# Designing a nanobody against a DUF1934 protein

The target is a DUF1934 domain-containing protein from Lachnospiraceae.

Target sequence: MKVKMTMHTRQKYDGDLDSFVLEHSGVLMQRGEQFLLSYFQEGVHHGMKLYPTEGRLEIIRNWKEEEKLLYEGGVRWKVDYETEVGVLPLEFDTAEVDFRNVDFSRGQGEIRLYYTLFQFGQKVAETELSIAISPYSE

Starting nanobody, numbered sequentially rather than by an antibody scheme: EVKLVESGGGLVQPGGSLRLSCAASGSTFIIDLMGWYRQTPGKQRDLVADILSDGDTDYGDSVKGRFTISRDNTKNTVYLQMNSLKPEDTAVYYCYGLDAFEGEYWGQGTQVTVSS

This is the structural model for those sequences.
Amino acid sequence: MKVKMTMHTRQKYDGDLDSFVLEHSGVLMQRGEQFLLSYFQEGVHHGMKLYPTEGRLEIIRNWKEEEKLLYEGGVRWKVDYETEVGVLPLEFDTAEVDFRNVDFSRGQGEIRLYYTLFQFGQKVAETELSIAISPYSE
Amino acid sequence: EVKLVESGGGLVQPGGSLRLSCAASGSTFIIDLMGWYRQTPGKQRDLVADILSDGDTDYGDSVKGRFTISRDNTKNTVYLQMNSLKPEDTAVYYCYGLDAFEGEYWGQGTQVTVSS
Repeated sequence: MKVKMTMHTRQKYDGDLDSFVLEHSGVLMQRGEQFLLSYFQEGVHHGMKLYPTEGRLEIIRNWKEEEKLLYEGGVRWKVDYETEVGVLPLEFDTAEVDFRNVDFSRGQGEIRLYYTLFQFGQKVAETELSIAISPYSE
Repeated sequence: EVKLVESGGGLVQPGGSLRLSCAASGSTFIIDLMGWYRQTPGKQRDLVADILSDGDTDYGDSVKGRFTISRDNTKNTVYLQMNSLKPEDTAVYYCYGLDAFEGEYWGQGTQVTVSS
């Protein structure tokens, strides 16, 4: 099913607030009881595994397991993110993954992520990411 | 337009092996999910196996341990190694794909017959 995605990011750095919005189109797929979302961001392919019952979200850049970002309440996830200039160690300390008004069989739902981002073991930002999903037809 | 082209079906004796292949032509990007369904006359299509582009696999209960799915993302090709074949594996096997653009694709199917 083709869907529209709106990603609204709000970040806090020592009292400074930034907010930005990204919009994508993608395909929401059902695989038995599993829901998957496939989309492109800045020409890069992304897969998203949706676990509303578990309160978990996985984002996998290029479908490469070593680039997986896992978000789940109470989980501190570490990933070595490869860049052109070397490996960037990232950590995501997730307070909550909140699935709201979910009906993925109809292409609808909202996901809210609350996490703290670390780079090289140091806190960089507190982040709220909202992902709104709705049916899309051209 | 993306097309799925199956090959490797045929007649085999019980206990034998076959290898199915399915190539996606006309795609400029990786197909997110690829796999096979099978259908016998008078029944709905049943999942045999599927595989995500990250290598995550799923199998139908009746084929676990006998069939192995794999893929080559550089060729957008999925493979099904079918071992220890039984008469009840006789069916038309359909290649299946899902992607981020066109959604769902089906092949024309290939016959697998397991008979002595």

All structures and binding effects described here are computed, not measured.

## CDR1 and CDR2 around target R31 and W63

Q: Binder D54 in CDR2 forms a salt bridge with target K49 and rests against W63, near the like-charged E65. Binder T57 only grazes target R31. What is the expected affinity change for the mutant combining D54S and T57V?

A: A large decrease, so the starting design remains the running best. The mutant cannot be placed reliably on the target. Losing the salt bridge is a plausible cause, but the effects of the two replacements cannot be separated.

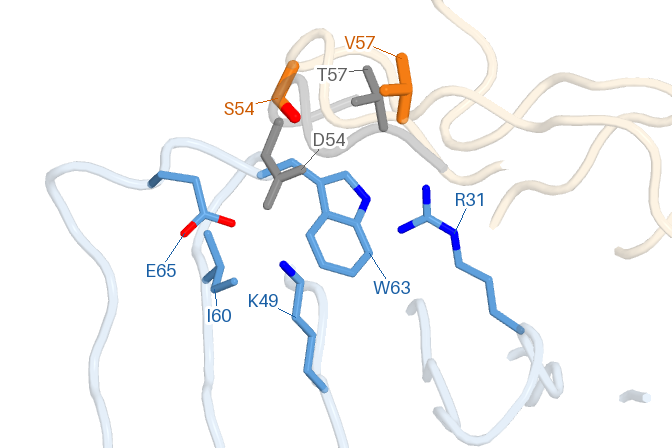
D54S and T57V near target R31, K49, W63 and E65, with old side chains gray, new ones orange and target residues blue. Dashes in these pictures mark polar contacts in a single prediction; the text counts only contacts that most of the models share.

Q: Binder D32 in CDR1 touches target M29 and hydrogen-bonds to S38, H45 and W63. Where does the D32S mutant land relative to the running best?

A: Below it, in the prediction. Serine keeps the bonds to target S38 and H45, but neither it nor binder S53 now bonds to W63. The shorter, neutral side chain probably cannot satisfy the whole polar cluster.

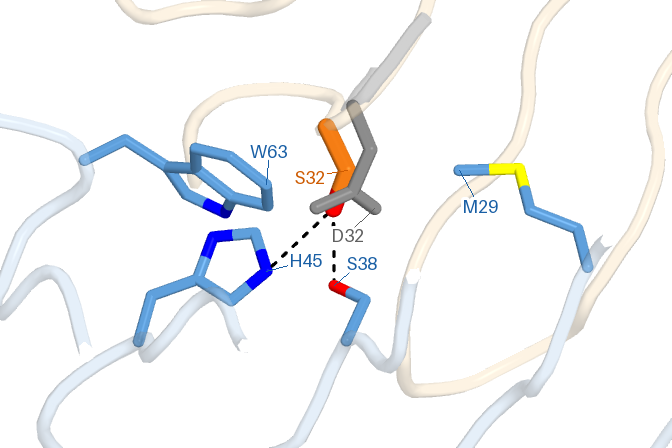
D32S with target M29, S38, H45 and W63.

Q: Binder L33 in CDR1 lies against target R31. Does L33F give the target a stronger partner than the running best?

A: No, a weaker one is predicted. The ring still meets target R31, and binder T57 and E102 gain hydrogen bonds to target R31 and K2, respectively. However, binder S53 loses its bond to target W63, and binder A100 leaves target S38. The added bulk may shift the nanobody unfavorably.

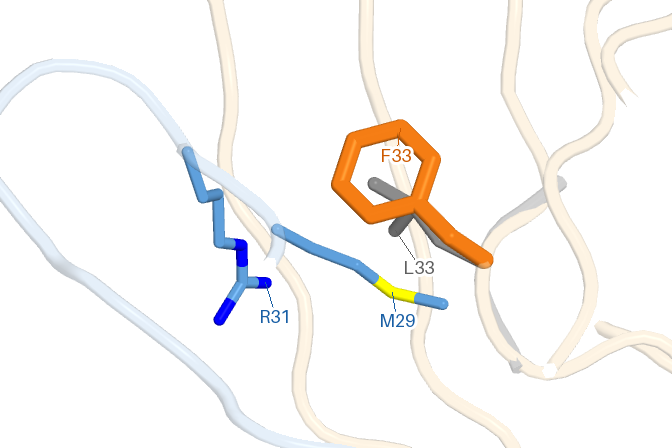
L33F with target M29 and R31.

## The CDR3 edge and the CDR2 face

Q: Binder D99 in CDR3 only brushes target V27. Does D99N improve complementarity at the interface?

A: No, predicted binding is about the same, and D99 stays. Asparagine makes equally faint contact, suggesting that the charge here matters little.

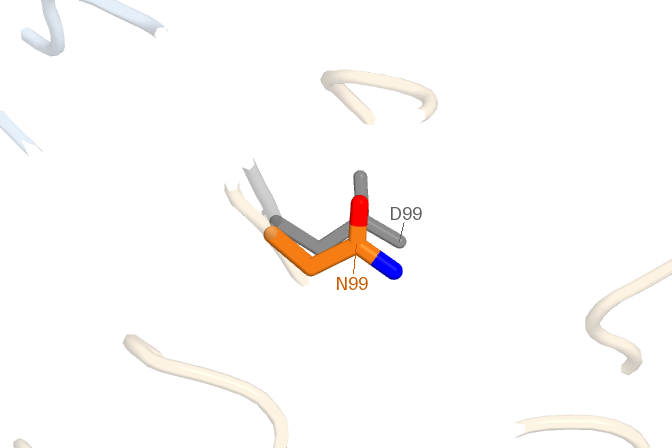
D99N, with no target residue close enough to draw.

Q: Binder S53 in CDR2 touches target W63 and hydrogen-bonds to it. What is the expected affinity change for S53F?

A: A large increase, and this mutant becomes the running best. Phenylalanine gives up the hydrogen bond but lies against the tryptophan. Binder I30 now reaches target H45 and N62, and binder D32 settles against target H45. A broad aromatic surface probably suits W63 better than a small hydroxyl does, and may help seat CDR1.

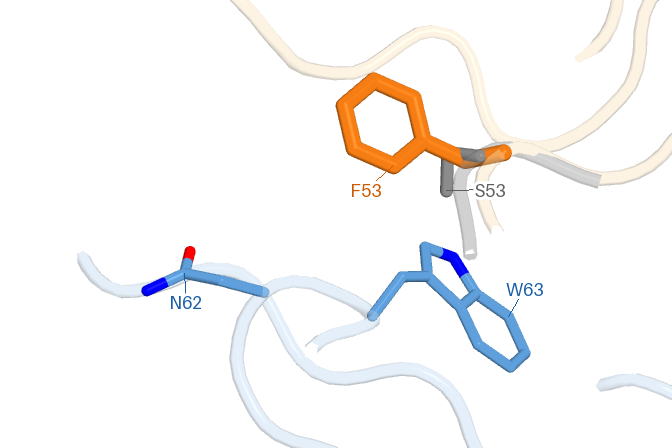
S53F with target N62 and W63.

Q: Binder D99 now skims target V27 and S38. Where does D99V land relative to the running best?

A: It is predicted to fall below. Valine hardly reaches target V27, binder A100 loses contact with target S38 and Y39, and binder D32 fits less closely against target H45. Since asparagine is tolerated, a branched, nonpolar side chain may be disturbing the loop's shape.

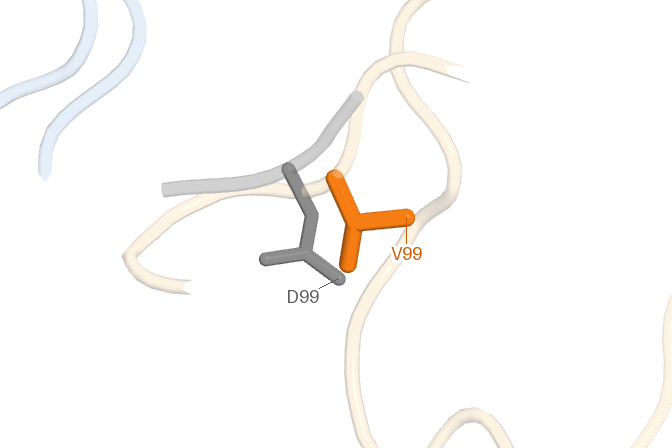
D99V, with no target residue near enough to show.

## Nonpolar side chains in CDR1 and CDR2

Q: Binder I51 in CDR2 has only marginal contact with target R31. Does I51V make the nanobody a stronger partner?

A: No, the prediction is for a roughly equivalent one, so I51 stays. Valine is just as peripheral, and the missing methyl group appears unimportant to the interface.

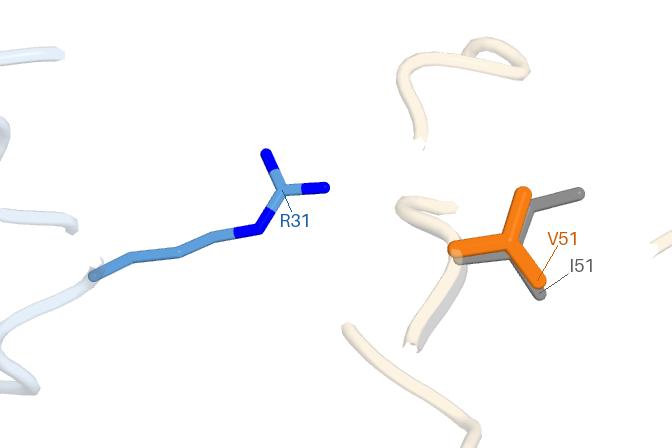
I51V with target R31.

Q: Binder F29 in CDR1 leans on target F40. Does F29S improve the fit to the target?

A: No, computed binding is essentially unchanged, and F29 stays. Serine finds no lasting contact with the target, so this aromatic pairing seems to contribute little.

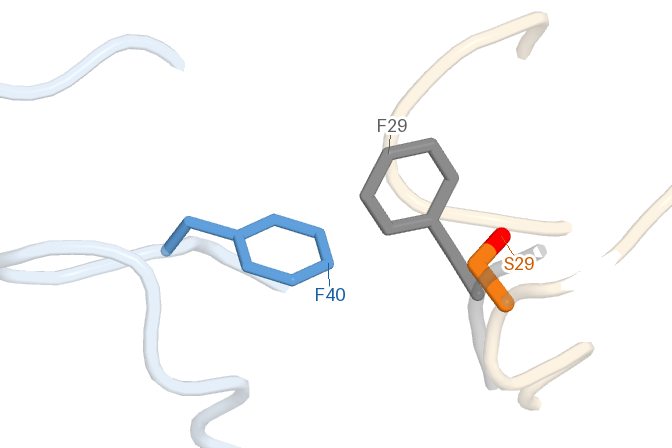
F29S with target F40.

Q: Binder F53 sits against target W63. What change in affinity is expected from F53R?

A: A large decrease. Arginine still touches W63 and adds a hydrogen bond to target H45, but binder I30 loses target H45 and N62, and binder D32 loses its close packing with H45. These are the contacts that arrived with phenylalanine, suggesting that its ring organizes this region in a way that neither polar side chain can.

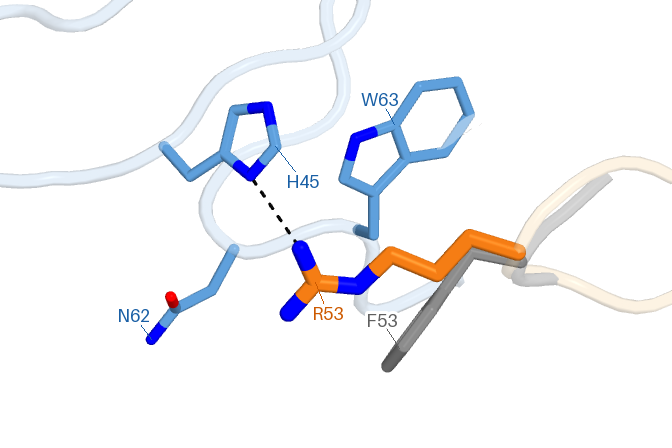
F53R with target H45, N62 and W63.

Q: With F53 in place, binder L33 contacts target M29 and R31. Where does L33F land against this running best?

A: Below it, as predicted in the earlier background too. The ring keeps both contacts and adds target L36, but binder D54 loses target W63 and binder A100 loses target Y39. Bulk here again seems to compromise the fit elsewhere.

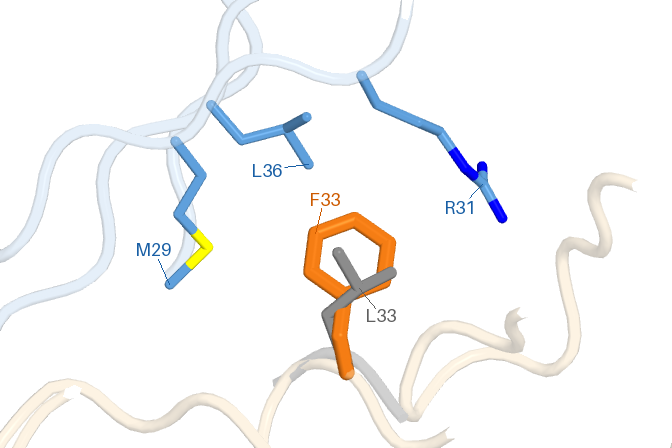
L33F with target M29, R31 and L36.

Q: Binder L33 touches target M29 and R31, while binder T57 scarcely reaches R31. Do L33S and T57I together give the target a stronger partner?

A: Yes, a stronger partner is predicted, and both replacements join the running best. Binder S33 keeps only target M29, and binder I57 remains peripheral. Binder I30 gains target W63 and binder D50 gains target M29, while binder L52 loses target L36. A smaller residue at 33 may let its neighbors settle, but neither replacement is tested alone, so the credit belongs to the pair.

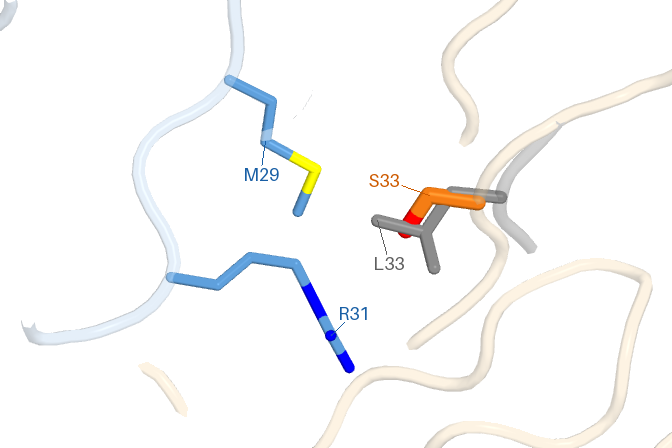
L33S with target M29 and R31.

## CDR3 against target V27 and M29

Q: Binder L98 covers target V27 and M29. Does L98I improve complementarity?

A: No, predicted binding worsens. Isoleucine keeps M29 but loses V27. The two side chains are the same size, so branching closer to the backbone is the likely problem.

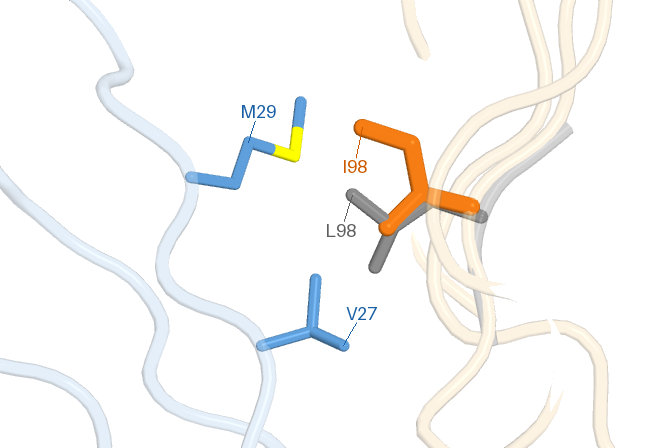
L98I with target V27 and M29.

Q: Binder Y96 rests on target M29. What is the expected affinity change for Y96F?

A: None to speak of, and Y96 stays. Phenylalanine preserves the contact, which suggests that the ring matters more than the hydroxyl.

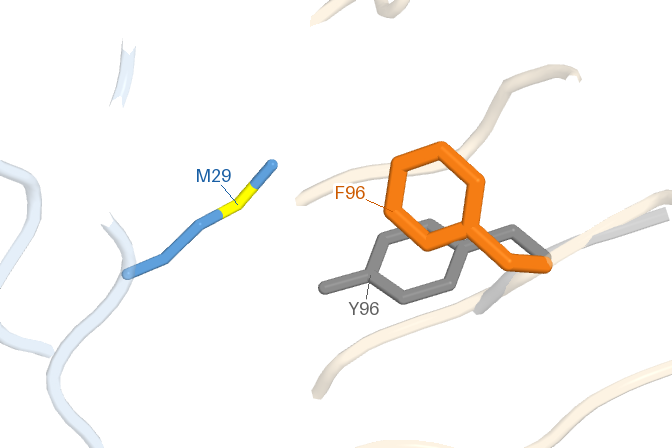
Y96F with target M29.

## The polar cluster at target S38, H45 and W63

Q: Binder D32 hydrogen-bonds to target S38, H45 and W63, and nestles against the latter two. Where does D32E land relative to the running best?

A: Far below it, by prediction. Glutamate keeps the same hydrogen-bond partners and lies against target S38 and W63, while binder L52 regains target L36. However, binder I30, D50 and A100 lose their contacts with target N62, M29 and S38, respectively. The longer side chain may keep its bonds by displacing its surroundings. Taken with D32S, this points to a need for both aspartate's length and its carboxylate.

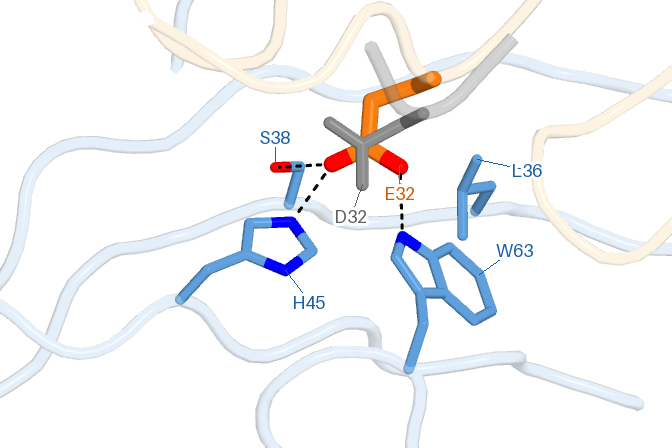
D32E with target L36, S38, H45 and W63.

## Along target M29 to G32

Q: Binder D58 in CDR2 makes only glancing contact with target R31 and G32. Does D58Y give the target a stronger partner?

A: Yes, the mutant is predicted to be stronger and becomes the running best. Tyrosine lies against both residues. Binder framework residue L47 now meets target M29 and R31, and binder D50 fits against R31, although binder I30 loses target H45 and N62. The ring probably covers surface that the short aspartate leaves exposed.

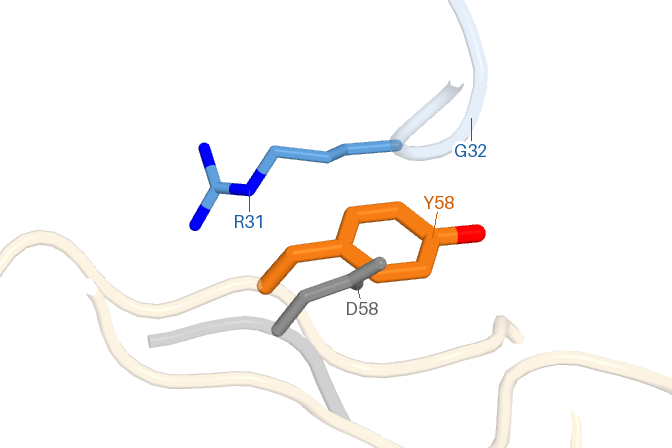
D58Y with target R31 and G32.

Q: Binder Y96 in CDR3 still contacts target M29. Does Y96R improve complementarity at the interface?

A: No, modelled binding worsens. Arginine reaches M29, but binder L47 loses target M29 and R31, and binder A100 loses a backbone hydrogen bond to target S38. Since phenylalanine is tolerated, the methionine seems to suit an aromatic neighbor better than a flexible, charged one.

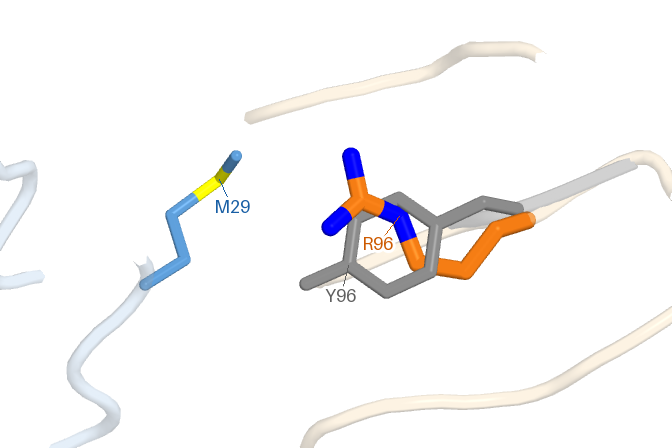
Y96R with target M29.

## The whole interface

The best design carries L33S, S53F, T57I and D58Y. It is predicted to bind far better than the starting nanobody, and its interface is modelled with confidence.

Final sequence: EVKLVESGGGLVQPGGSLRLSCAASGSTFIIDSMGWYRQTPGKQRDLVADILFDGDIYYGDSVKGRFTISRDNTKNTVYLQMNSLKPEDTAVYYCYGLDAFEGEYWGQGTQVTVSS

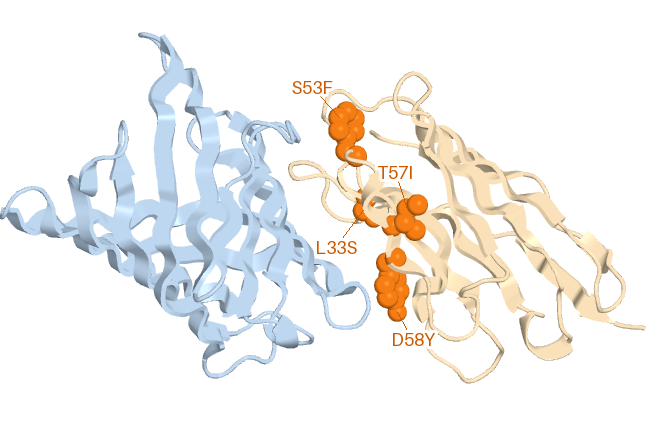
The final complex, with the target pale blue, the binder pale orange and side chains that differ from the start as orange spheres.

## What this target wants from a binder

Around target S38, H45 and W63, the predictions favor aspartate at binder position 32 for hydrogen bonding and phenylalanine at 53 to lie against the tryptophan. Single replacements have their largest effects at these two positions.

Along target V27 to G32, they favor nonpolar surface of the appropriate shape: leucine at binder 98, an aromatic ring at 96 and tyrosine at 58. Serine at binder 33 is favored in combination with isoleucine at 57. The acidic binder residues D50, D54 and D56 supply salt bridges to the basic patch of target R31 and K49. They look worth keeping, although none is tested alone.

The predictions argue against serine or glutamate at binder 32, phenylalanine at 33, arginine at 53 or 96, branching near the backbone at 98 or 99, and D54S combined with T57V. F29S, I51V, Y96F and D99N make little predicted difference, so those positions offer some freedom.